# Residue replacements at the interface of a nanobody and a carboxypeptidase regulatory-like domain

The target was a carboxypeptidase regulatory-like domain-containing protein from Planctomycetia, and the binder was a nanobody.

Target sequence: MLRRTLIALLFLIPLGFTGCGSGNPHLHGKVTFTDGTPLDKGSVCFLKEGYLARGQIKSDGSYEVGSLEENDGLPPGTYQVYIDGATVEDTRSPTGTSPMLDADMTKPETSGLTVTVPVDNGTLDITVKKPKKK

Starting binder sequence: QVQLQESGGGLVQPGGSLRLSCAASGSVTSWNFQGWYRQAPGKQREQVATISPSDLKAYADSVKGRFTISRDNAKNTVYLQMNSLKPEDTAVYYCNAFFQNRNAGFDFSWGQGTQVTVSS

Modelled complex:
């Protein structure tokens, strides 16, 4: 008479715990050169010890930060900020690309940019420099 | 559509090693960020290791010095070498990638996961 309780393992929907109501602060902004033209390649990267978040830079220079999912923000804390992947094709270069930015902007330790999250209004606008003269 | 498939998980004793692989298939115009994440039972998914388009790597504090992320672009595969494994590393491990798709948009893709169990 009594049933076997073959409890099928419950599929925990990946977001099934969202009912606890906790999310990361959001962050967005624009990346422009000093003359106001947008940077249209690469990602804005946010690095702190043990954590990396990033936002892909769109053609108008805008970005929105994601960590686990697109546009889901980043945990509170102080981050070094830098730009990764801002290059153009250059078949004369050994790597096949050439940089769009000053090399200092492409590394967390040399960019000189930091941000503490949460940011008022959730906005961080970034001005970048072209590569140094050759 | 880009599809990601993890492999290399399994049962291992404390102090052991595993190497996870994440192979990408489908229409990829360009690589972007790739990474490994893990989710233990009853916990939120956490970032374990990431690699940027320029090969800059970041690791969670709990795995730094023990885990190494690497990439083989010819095979469209990213790896996680896990050494000195501990019971607290037990989780489902997921790979993740951003890709530029052929419609000038970006895809954010997850694999289905591979189980890693560290116990004696």
């Amino acid at each position: 008479m009594l049933r076997r309780t073959l409890i099928a393992l419950l599929f925990l929907i990946p977001l099934g715990f969202t009912g606890c109501g906790s999310g990361n602060p959001h962050l967005h902004g624009k990346v422009t050169f000093t003359d106001g033209t947008p940077l249209d390649k690469g990602s804005v990267c946010f690095l702190k010890e043990g954590y990396l978040a990033r936002g892909q830079i769109k053609s108008d220079g805008s970005y929105e930060v994601g960590s686990l999912e697109e546009n889901d923000g980043l945990p509170p804390g102080t981050y070094q900020v830098y730009i990764d992947g801002a290059t153009v094709e250059d078949t004369r270069s050994p790597t096949g690309t050439s940089p769009m930015l000053d090399a200092d902007m492409t590394k967390p330790e040399t960019s000189g940019l930091t941000v503490t999250v949460p940011v008022d209004n959730g906005t961080l606008d970034i001005t970048v420099k072209k590569p140094k003269k050759k | 559509q880009v599809q990601l498939q993890e492999s290399g998980g399994g049962l291992v004793q404390p102090g052991g090693s595993l190497r996870l692989s994440c192979a990408a298939s489908g229409s990829v115009t360009s690589w972007n960020f790739q990474g490994w994440y893990r989710q233990a039972p009853g916990k939120q998914r956490e970032q374990v290791a990431t690699i940027s388009p320029s090969d800059l790597k970041a690791y969670a504090d709990s795995v730094k010095g023990r885990f190494t992320i690497s990439r083989d672009n010819a095979k469209n595969t990213v790896y996680l070498q896990m050494n000195s494994l501990k019971p607290e590393d037990t989780a489902v491990y997921y790979c993740n990638a951003f890709f530029q798709n052929r419609n000038a948009g970006f895809d954010f893709s997850w694999g289905q996961g591979t189980q890693v169990t560290v116990s004696s």

Nothing described here was made or tested at the bench: the structures, like the effects on binding, were computed. Residues are numbered sequentially along each chain as shown.

## The tip of CDR2

The first variant carried S54K. S54 sat in CDR2 of the binder, where both its backbone and its side chain hydrogen-bonded to D84 of the target. The replacement put a long, positively charged side chain in place of a small polar one. The S54K variant of the binder was predicted to lose affinity, and the starting design remained the best design so far. Its contacts could not be modelled with confidence. Opposite charges at K54 and the target's D84 might have been expected to help, so the loss may reflect the size of lysine at a position where serine already fitted closely.

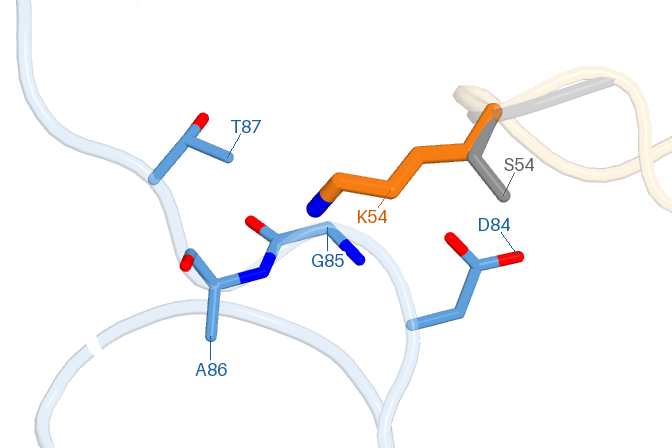
Close-up of S54K on the binder, with the old side chain in gray, the new one in orange and the target's D84, G85, A86 and T87 in blue. In every panel, a dashed line is a polar contact in that particular model; the text goes by what most predictions agree on, which may be fewer bonds.

The next variant, S52R, changed a CDR2 residue two positions earlier. S52 also hydrogen-bonded to the target's D84, and arginine, like lysine, would bring a positive charge towards that acid. By the prediction, S52R likely disfavored complex formation, and it was not carried forward. No reliable set of contacts came with the result. The likeliest reason is again bulk, since arginine is far larger than the serine it replaced.

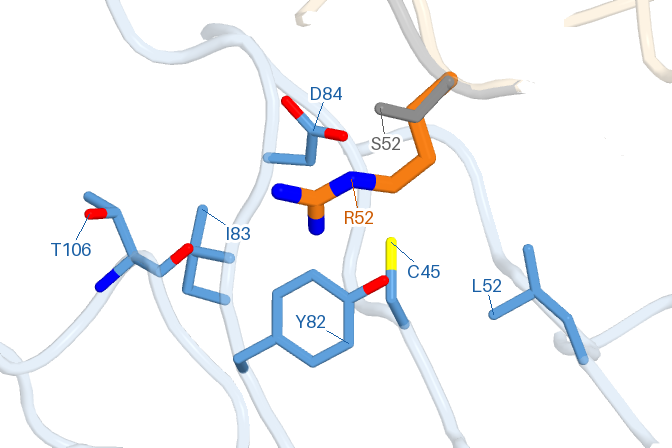
Close-up of S52R on the binder, with the target's C45, L52, Y82, I83, D84 and T106.

S54D returned to position 54 with a small side chain of the opposite charge to lysine. The residue being replaced was still the serine with its two kinds of hydrogen bond to the target's D84. Against the best design so far, the S54D variant lost on predicted affinity, so S54 stayed. The model gave no dependable view of the new contacts. A plausible inference is that an aspartate here would place one negative charge near another, that of the target's D84.

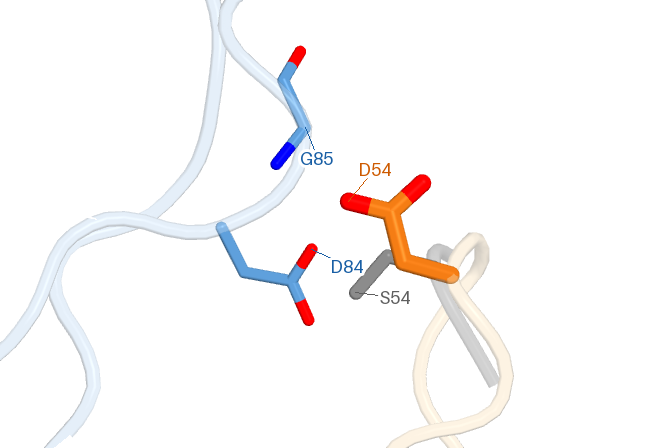
Close-up of S54D on the binder, with the target's D84 and G85.

## CDR2 along the target's strands

The S52D/A58V variant made two replacements in CDR2. S52 hydrogen-bonded to the target's D84, while A58 only just reached the target's L47 and L52. One replacement introduced a negative charge and the other a larger hydrophobic side chain. So, the S52D/A58V variant versus the best design so far: the variant was predicted to bind tighter, and it became the new best. D52 now hydrogen-bonded to the target's Y82, although it also lay close to D84, which carries the same charge. V58 packed against the target's L47, G50, Y51 and L52, and the binder's Q47 gained packing on Y51. Some contacts were given up, among them the backbone hydrogen bond from S54 to D84 and the bond from N32 to Q56. The added hydrophobic contact at V58 probably contributed, but the two replacements were not separated.

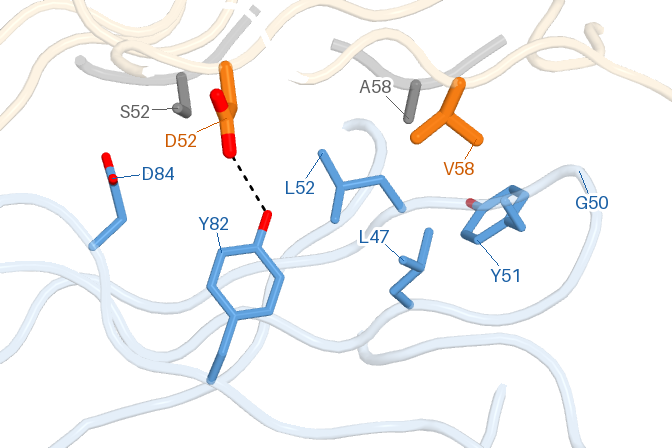
Close-up of S52D and A58V on the binder, with the target's L47, G50, Y51, L52, Y82 and D84.

In S54G/L56V, two CDR2 side chains were trimmed together. In the best design so far, S54 had only slight contact with the target's D84, and L56 packed on Y82. On this prediction, S54G/L56V would make binding no different, and the pair was not adopted. Neither G54 nor V56 kept a steady contact with the target. Elsewhere, the binder's F108 picked up packing on G66, while its D107 came close to E70, a residue of like charge. The side chains removed had been making only modest contact, which may be why so little changed.

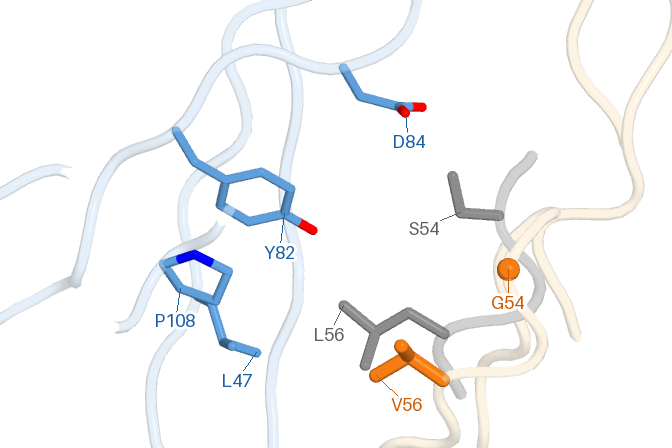
Close-up of S54G and L56V on the binder, with the target's L47, Y82, D84 and P108.

## CDR3 and the base of CDR1

G105N was a single replacement in CDR3. G105 lay at the edge of the interface, with only a marginal contact to the target's Q56, and asparagine added a polar side chain there. G105N on the binder: predicted binding was flat against the best design so far, and the glycine was retained. N105 touched Q56 as lightly as G105 had. A position with so little contact in either form would be expected to have little influence.

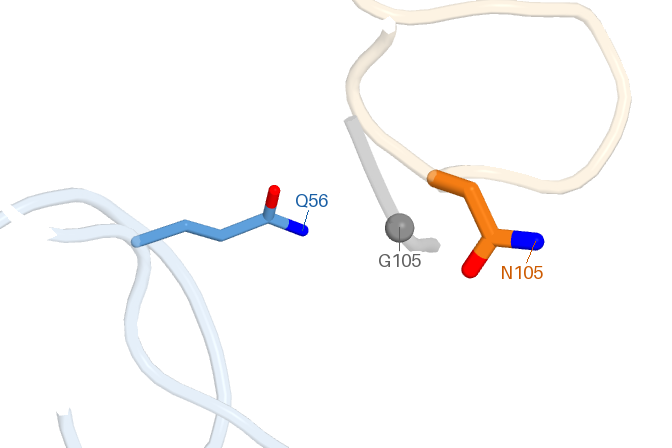
Close-up of G105N on the binder, with the target's Q56.

The F33A/V58I/Q100E variant spanned all three CDRs. F33, in CDR1, packed on the target's C45, L52 and R54. V58, in CDR2, packed on L47, G50, Y51 and L52, and Q100, in CDR3, made slight contact with Q56. The variant was predicted to lose affinity, and all three original residues were kept. The new contacts could not be placed with confidence. Alanine offers much less hydrophobic surface than phenylalanine, which could account for part of the loss, but the shares of the three replacements are unknown.

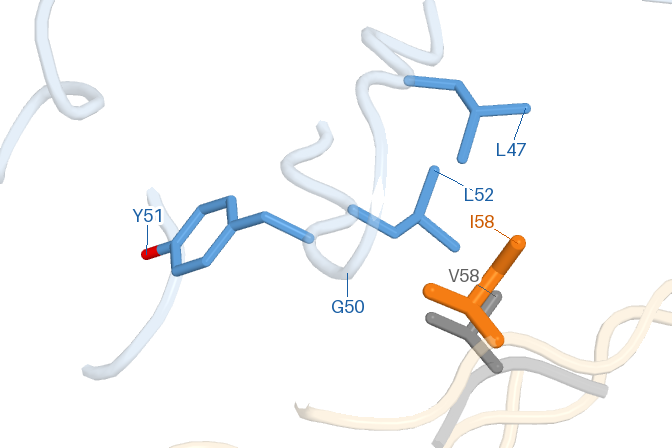
Close-up of V58I on the binder, with the target's L47, G50, Y51 and L52.

F33S/F98V/G105M/F106Y changed one CDR1 residue and three in CDR3. F33 made the hydrophobic contacts just described, and F98 packed on the target's R54. G105 was marginal, while F106 packed on Q56 and E70 and made a backbone hydrogen bond to Q56. The prediction was that F33S/F98V/G105M/F106Y likely disfavored complex formation, and the variant was set aside. S33 hydrogen-bonded to R54 but no longer packed on C45 or L52. V98 had no steady contact, M105 remained marginal, and Y106 kept only its backbone bond to Q56. The combined loss of packing is a reasonable explanation, though it cannot be assigned to one residue.

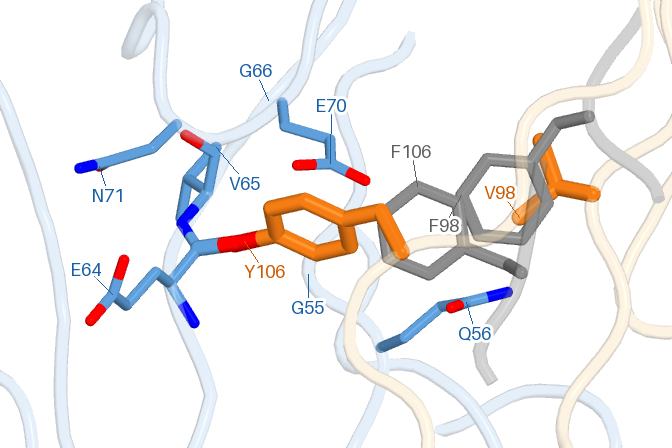
Close-up of F98V and F106Y on the binder, with the target's G55, Q56, E64, V65, G66, E70 and N71.

N96V exchanged a polar CDR3 residue for a hydrophobic one of similar size. N96 was close to the target's R54 but made only slight contact with it. Against the best design so far, the N96V variant lost on predicted affinity, so N96 stayed. V96 had no steady contact with the target. Valine's side chain cannot hydrogen-bond to an arginine as asparagine's can, which may matter here, although the contact lost was too small to explain the result fully.

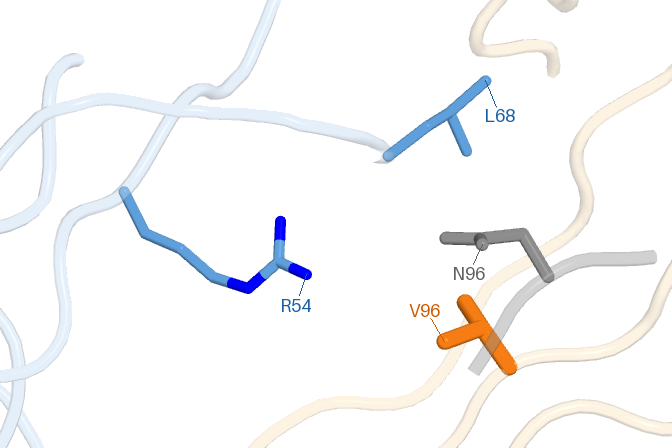
Close-up of N96V on the binder, with the target's R54 and L68.

## CDR1 and CDR3 around R54

T29F/N32H/F33V/F108N placed three replacements in CDR1 and one in CDR3. T29 and N32 had no steady contact with the target. F33 packed on the target's C45, L52 and R54, and F108 packed on S67 and E69. So, the T29F/N32H/F33V/F108N variant versus the best design so far: the variant was predicted to bind tighter, and all four replacements were carried forward. F29 packed on the target's E89, while H32 hydrogen-bonded to D84 and packed on G85. V33 still packed on L52 and R54, and N108 hydrogen-bonded to R54. Two CDR1 positions that had been idle were now in use, a likely source of the gain, but no replacement was tested alone.

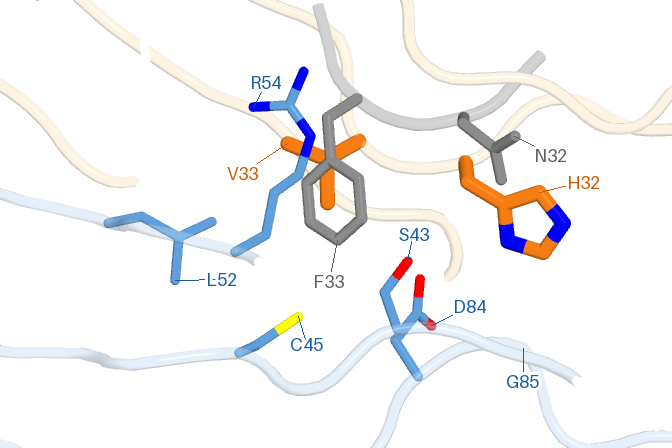
Close-up of N32H and F33V on the binder, with the target's S43, C45, L52, R54, D84 and G85.

F98D was a single replacement in CDR3. In the best design so far, F98 packed on the target's S43, R54 and Q56, and the replacement gave up that aromatic surface for a small, negatively charged side chain. On this prediction, F98D would make binding much stronger, and the variant became the new best. D98 formed a salt bridge with R54. The binder's Y37 also hydrogen-bonded to R54, while R45 lost its packing on L68 and V58 its packing on L47. As F98D was the only replacement, the gain belongs to it, and the pairing of opposite charges is the most direct explanation.

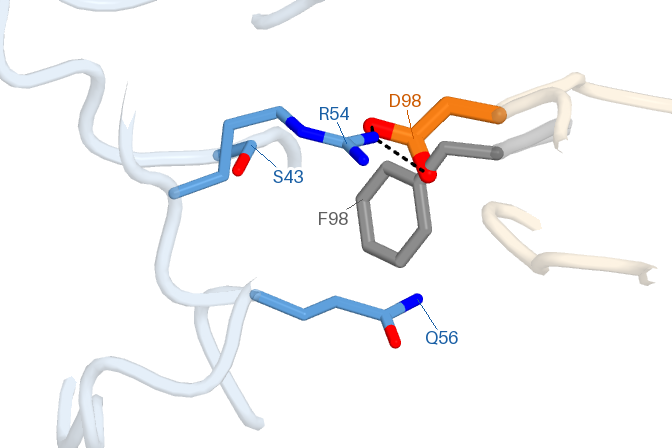
Close-up of F98D on the binder, with the target's S43, R54 and Q56.

## CDR2 beside D84 and G85

P53F/K57T/D107Q joined two CDR2 replacements to one in CDR3. P53 packed on the target's D84. K57 had no steady contact, and D107 had a slight one with Q56. P53F/K57T/D107Q on the binder: predicted binding was up against the best design so far, and the three replacements were kept. F53 packed on the target's G85 and T87, and its backbone hydrogen-bonded to D84, as did that of S54. H32 lost its contacts with D84. Neither T57 nor Q107 had a steady contact. The larger aromatic surface of F53 is the likeliest contributor, although the other two replacements cannot be ruled out.

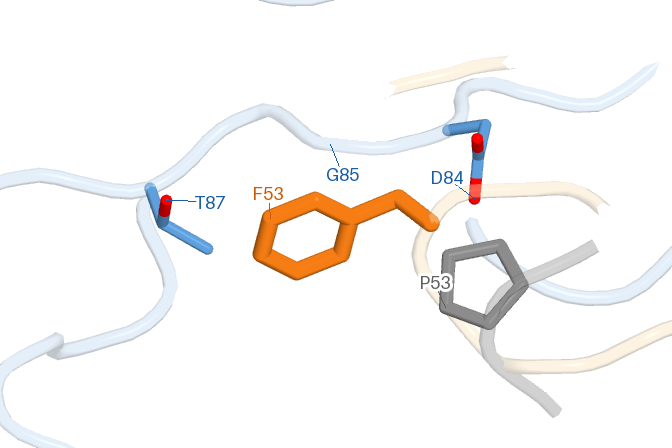
Close-up of P53F on the binder, with the target's D84, G85 and T87.

F29V/T50S/D52P/D98T altered CDR1, CDR2 and CDR3 at once. F29 packed on the target's E89, and T50 only grazed L52. D52 hydrogen-bonded to Y82 and packed on D84, and D98 held its salt bridge with R54. The variant was predicted to lose a great deal of affinity, and none of its replacements was retained. V29 had no steady contact, S50 and P52 packed on L52, and T98 made only slight contact with R54. Threonine is uncharged and cannot form the salt bridge, a probable part of the loss, but three other replacements came with it.

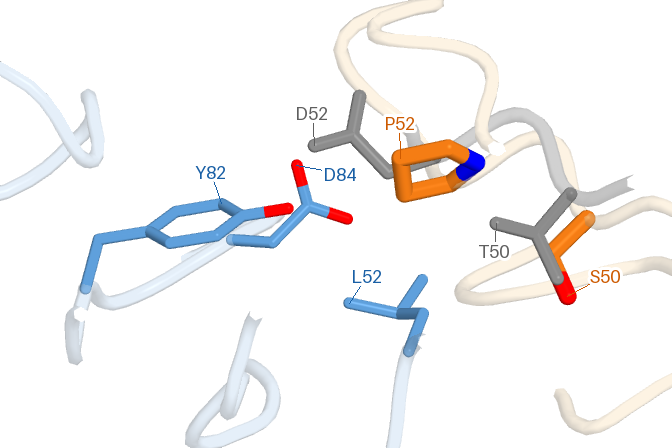
Close-up of T50S and D52P on the binder, with the target's L52, Y82 and D84.

F53S/S54G replaced two neighbors in CDR2. F53 packed on the target's G85 and T87 and bonded to D84 through its backbone. S54 hydrogen-bonded to D84 through both backbone and side chain. By the prediction, F53S/S54G likely left complex formation unaffected, and the best design so far stood. S53 hydrogen-bonded to D84 through backbone and side chain, while G54 made only slight contact with it. The polar contact of S53 may have made up for what was lost at both positions.

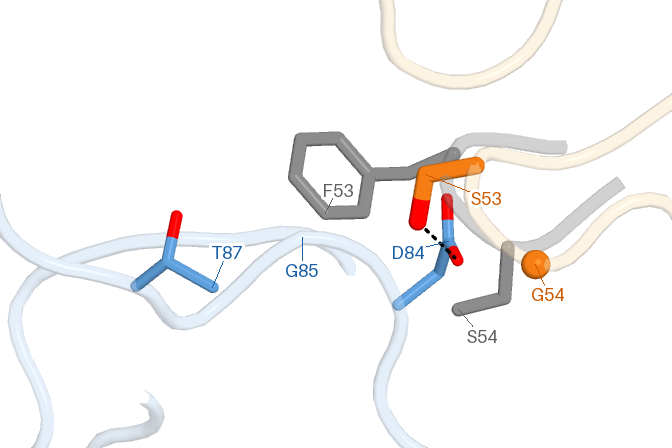
Close-up of F53S and S54G on the binder, with the target's D84, G85 and T87.

V33Y/L56P paired a CDR1 replacement with one in CDR2. V33 packed on the target's L52 and R54, and L56 packed on P108. Against the best design so far, the V33Y/L56P variant lost heavily on predicted affinity, and both original residues were kept. Y33 packed on the same two target residues as V33, whereas P56 only brushed Y82. The hydrogen bond from Y37 to R54 and the backbone bond from S54 to D84 were also lost. These contacts do not fully explain so large a drop, nor do they show which replacement caused it.

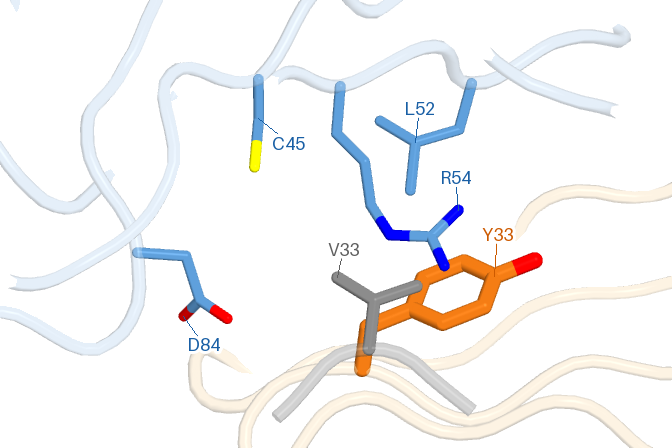
Close-up of V33Y on the binder, with the target's C45, L52, R54 and D84.

D52E/N96H/N108R lengthened one CDR2 side chain and changed two in CDR3. D52 hydrogen-bonded to the target's Y82 and lay against D84. N96 now hydrogen-bonded to R54, and N108 made slight contact with the same arginine. So, the D52E/N96H/N108R variant versus the best design so far: the variant was predicted to bind weaker, and it was not adopted. E52 kept the bond to Y82 and added packing on L52, and H96 kept the bond to R54. R108 hydrogen-bonded to the backbone of G66 but came close to R54, which has the same charge. That crowding of positive charge is a plausible cause, though not an isolated one.

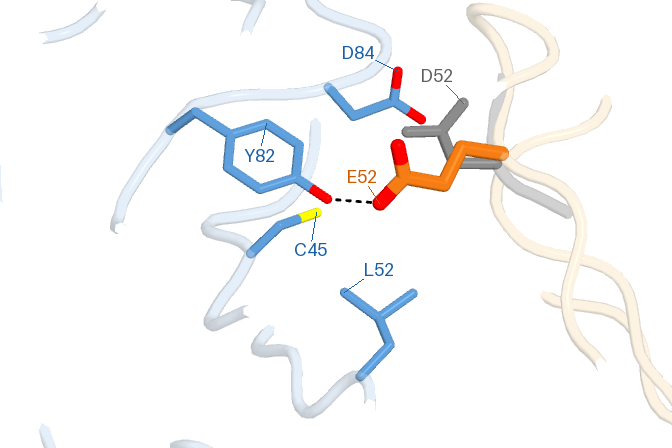
Close-up of D52E on the binder, with the target's C45, L52, Y82 and D84.

F53S/S54D was another double replacement at the tip of CDR2. F53 packed on the target's G85 and T87, and S54 was bonded to D84. On this prediction, F53S/S54D would make binding no different, and F53 and S54 remained in place. S53 hydrogen-bonded to D84 through backbone and side chain, while D54 sat near D84 with a like charge. The bonds from S53 may have offset any repulsion at D54, but the pair was not separated.

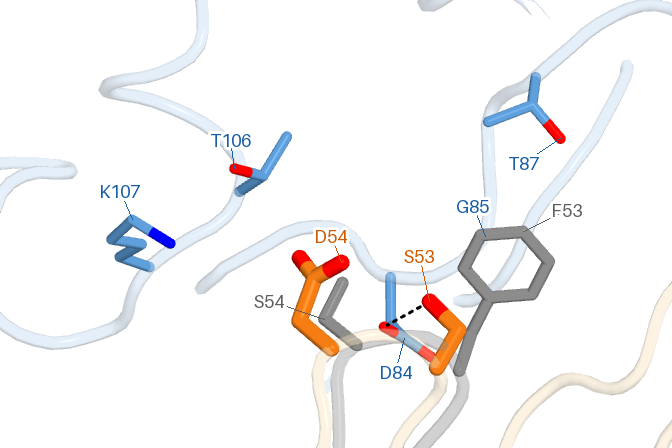
Close-up of F53S and S54D on the binder, with the target's D84, G85, T87, T106 and K107.

F29K/T50V/F53K/V58M changed one CDR1 residue and three in CDR2. F29 packed on the target's E89, T50 made slight contact with L52, F53 covered G85 and T87, and V58 packed on L47, G50 and Y51. F29K/T50V/F53K/V58M on the binder: predicted binding was far down against the best design so far, and the variant was rejected. The binder shifted on the target. K29 hydrogen-bonded to the backbone of G96, K53 barely reached D84, and V50 and M58 packed on L52. D52 lost its hydrogen bond to Y82. Losing the aromatic contacts of F29 and F53 may have contributed, but the shift prevents a residue-by-residue account.

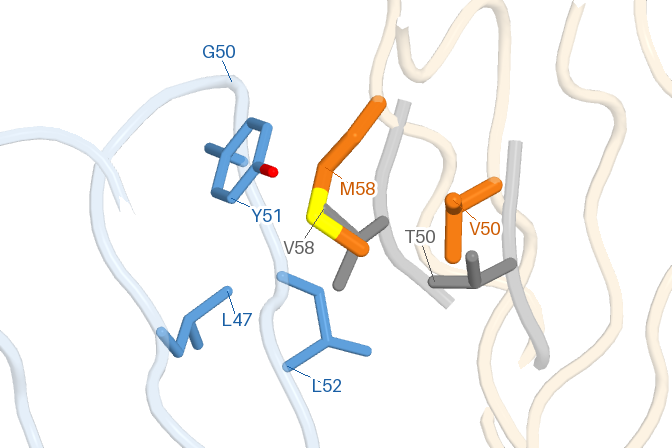
Close-up of T50V and V58M on the binder, with the target's L47, G50, Y51 and L52.

## The final interface

The best design overall was the variant that introduced P53F/K57T/D107Q on top of the replacements already carried forward. It was predicted to bind far more tightly than the starting design.

Final binder sequence: QVQLQESGGGLVQPGGSLRLSCAASGSVFSWHVQGWYRQAPGKQREQVATIDFSDLTVYADSVKGRFTISRDNAKNTVYLQMNSLKPEDTAVYYCNADFQNRNAGFQNSWGQGTQVTVSS

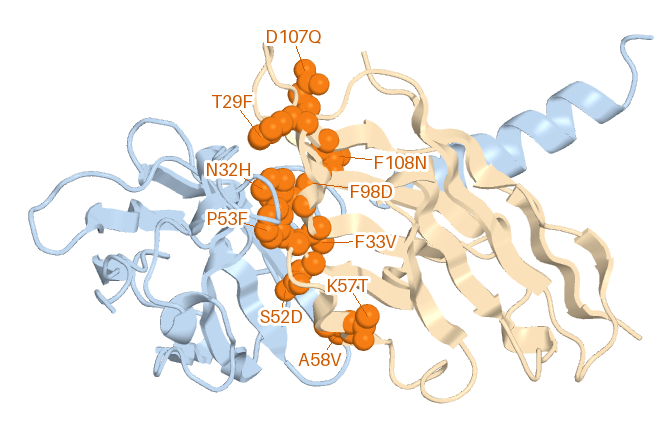
The whole final complex, with the target in pale blue, the binder in pale orange and the side chains that differ from the start as orange spheres.

## What this target wants from a binder

The predictions most clearly favor an acid facing the target's R54. F98D was tested alone and gave a large gain, and the variant that lost this acid fell far back, though with other changes. N96 supports the same site: N96V alone was worse, so a polar residue is the safer choice there. A positive charge at position 108 is best avoided, with the caution that N108R was tried only in company.

Beside R54, position 33 needs a hydrophobic side chain that packs on the target's L52. Phenylalanine and valine both served, while alanine, serine and tyrosine appeared only in variants that lost.

Around the target's Y82 and D84, the predictions favor a short acid at position 52 and a small residue at position 54. Arginine at 52 and lysine at 54 each did worse alone, so the negative charge of D84 is not by itself an invitation to a long basic side chain. Aspartate at 54 did worse alone but was tolerated alongside F53S, and glycine was tolerated in two pairs. At position 53, phenylalanine over G85 and T87 and serine bonded to D84 came out about even, the serine only in pairs.

Valine at position 58 suits the patch formed by the target's L47, G50 and Y51, and F29 and H32 extend the contact to E89 and G85. All three arrived in groups, so their separate worth is uncertain. Proline at positions 52 and 56 is best avoided, since both appeared in variants with large predicted losses. Position 105 matters little, at least for glycine against asparagine.

The framework also takes part, through Y37, R45 and W110 on the target's L68, Q47 on Y51 and L52, and K64 in a salt bridge with E49. None of these was varied, so the predictions favor leaving them alone only by default.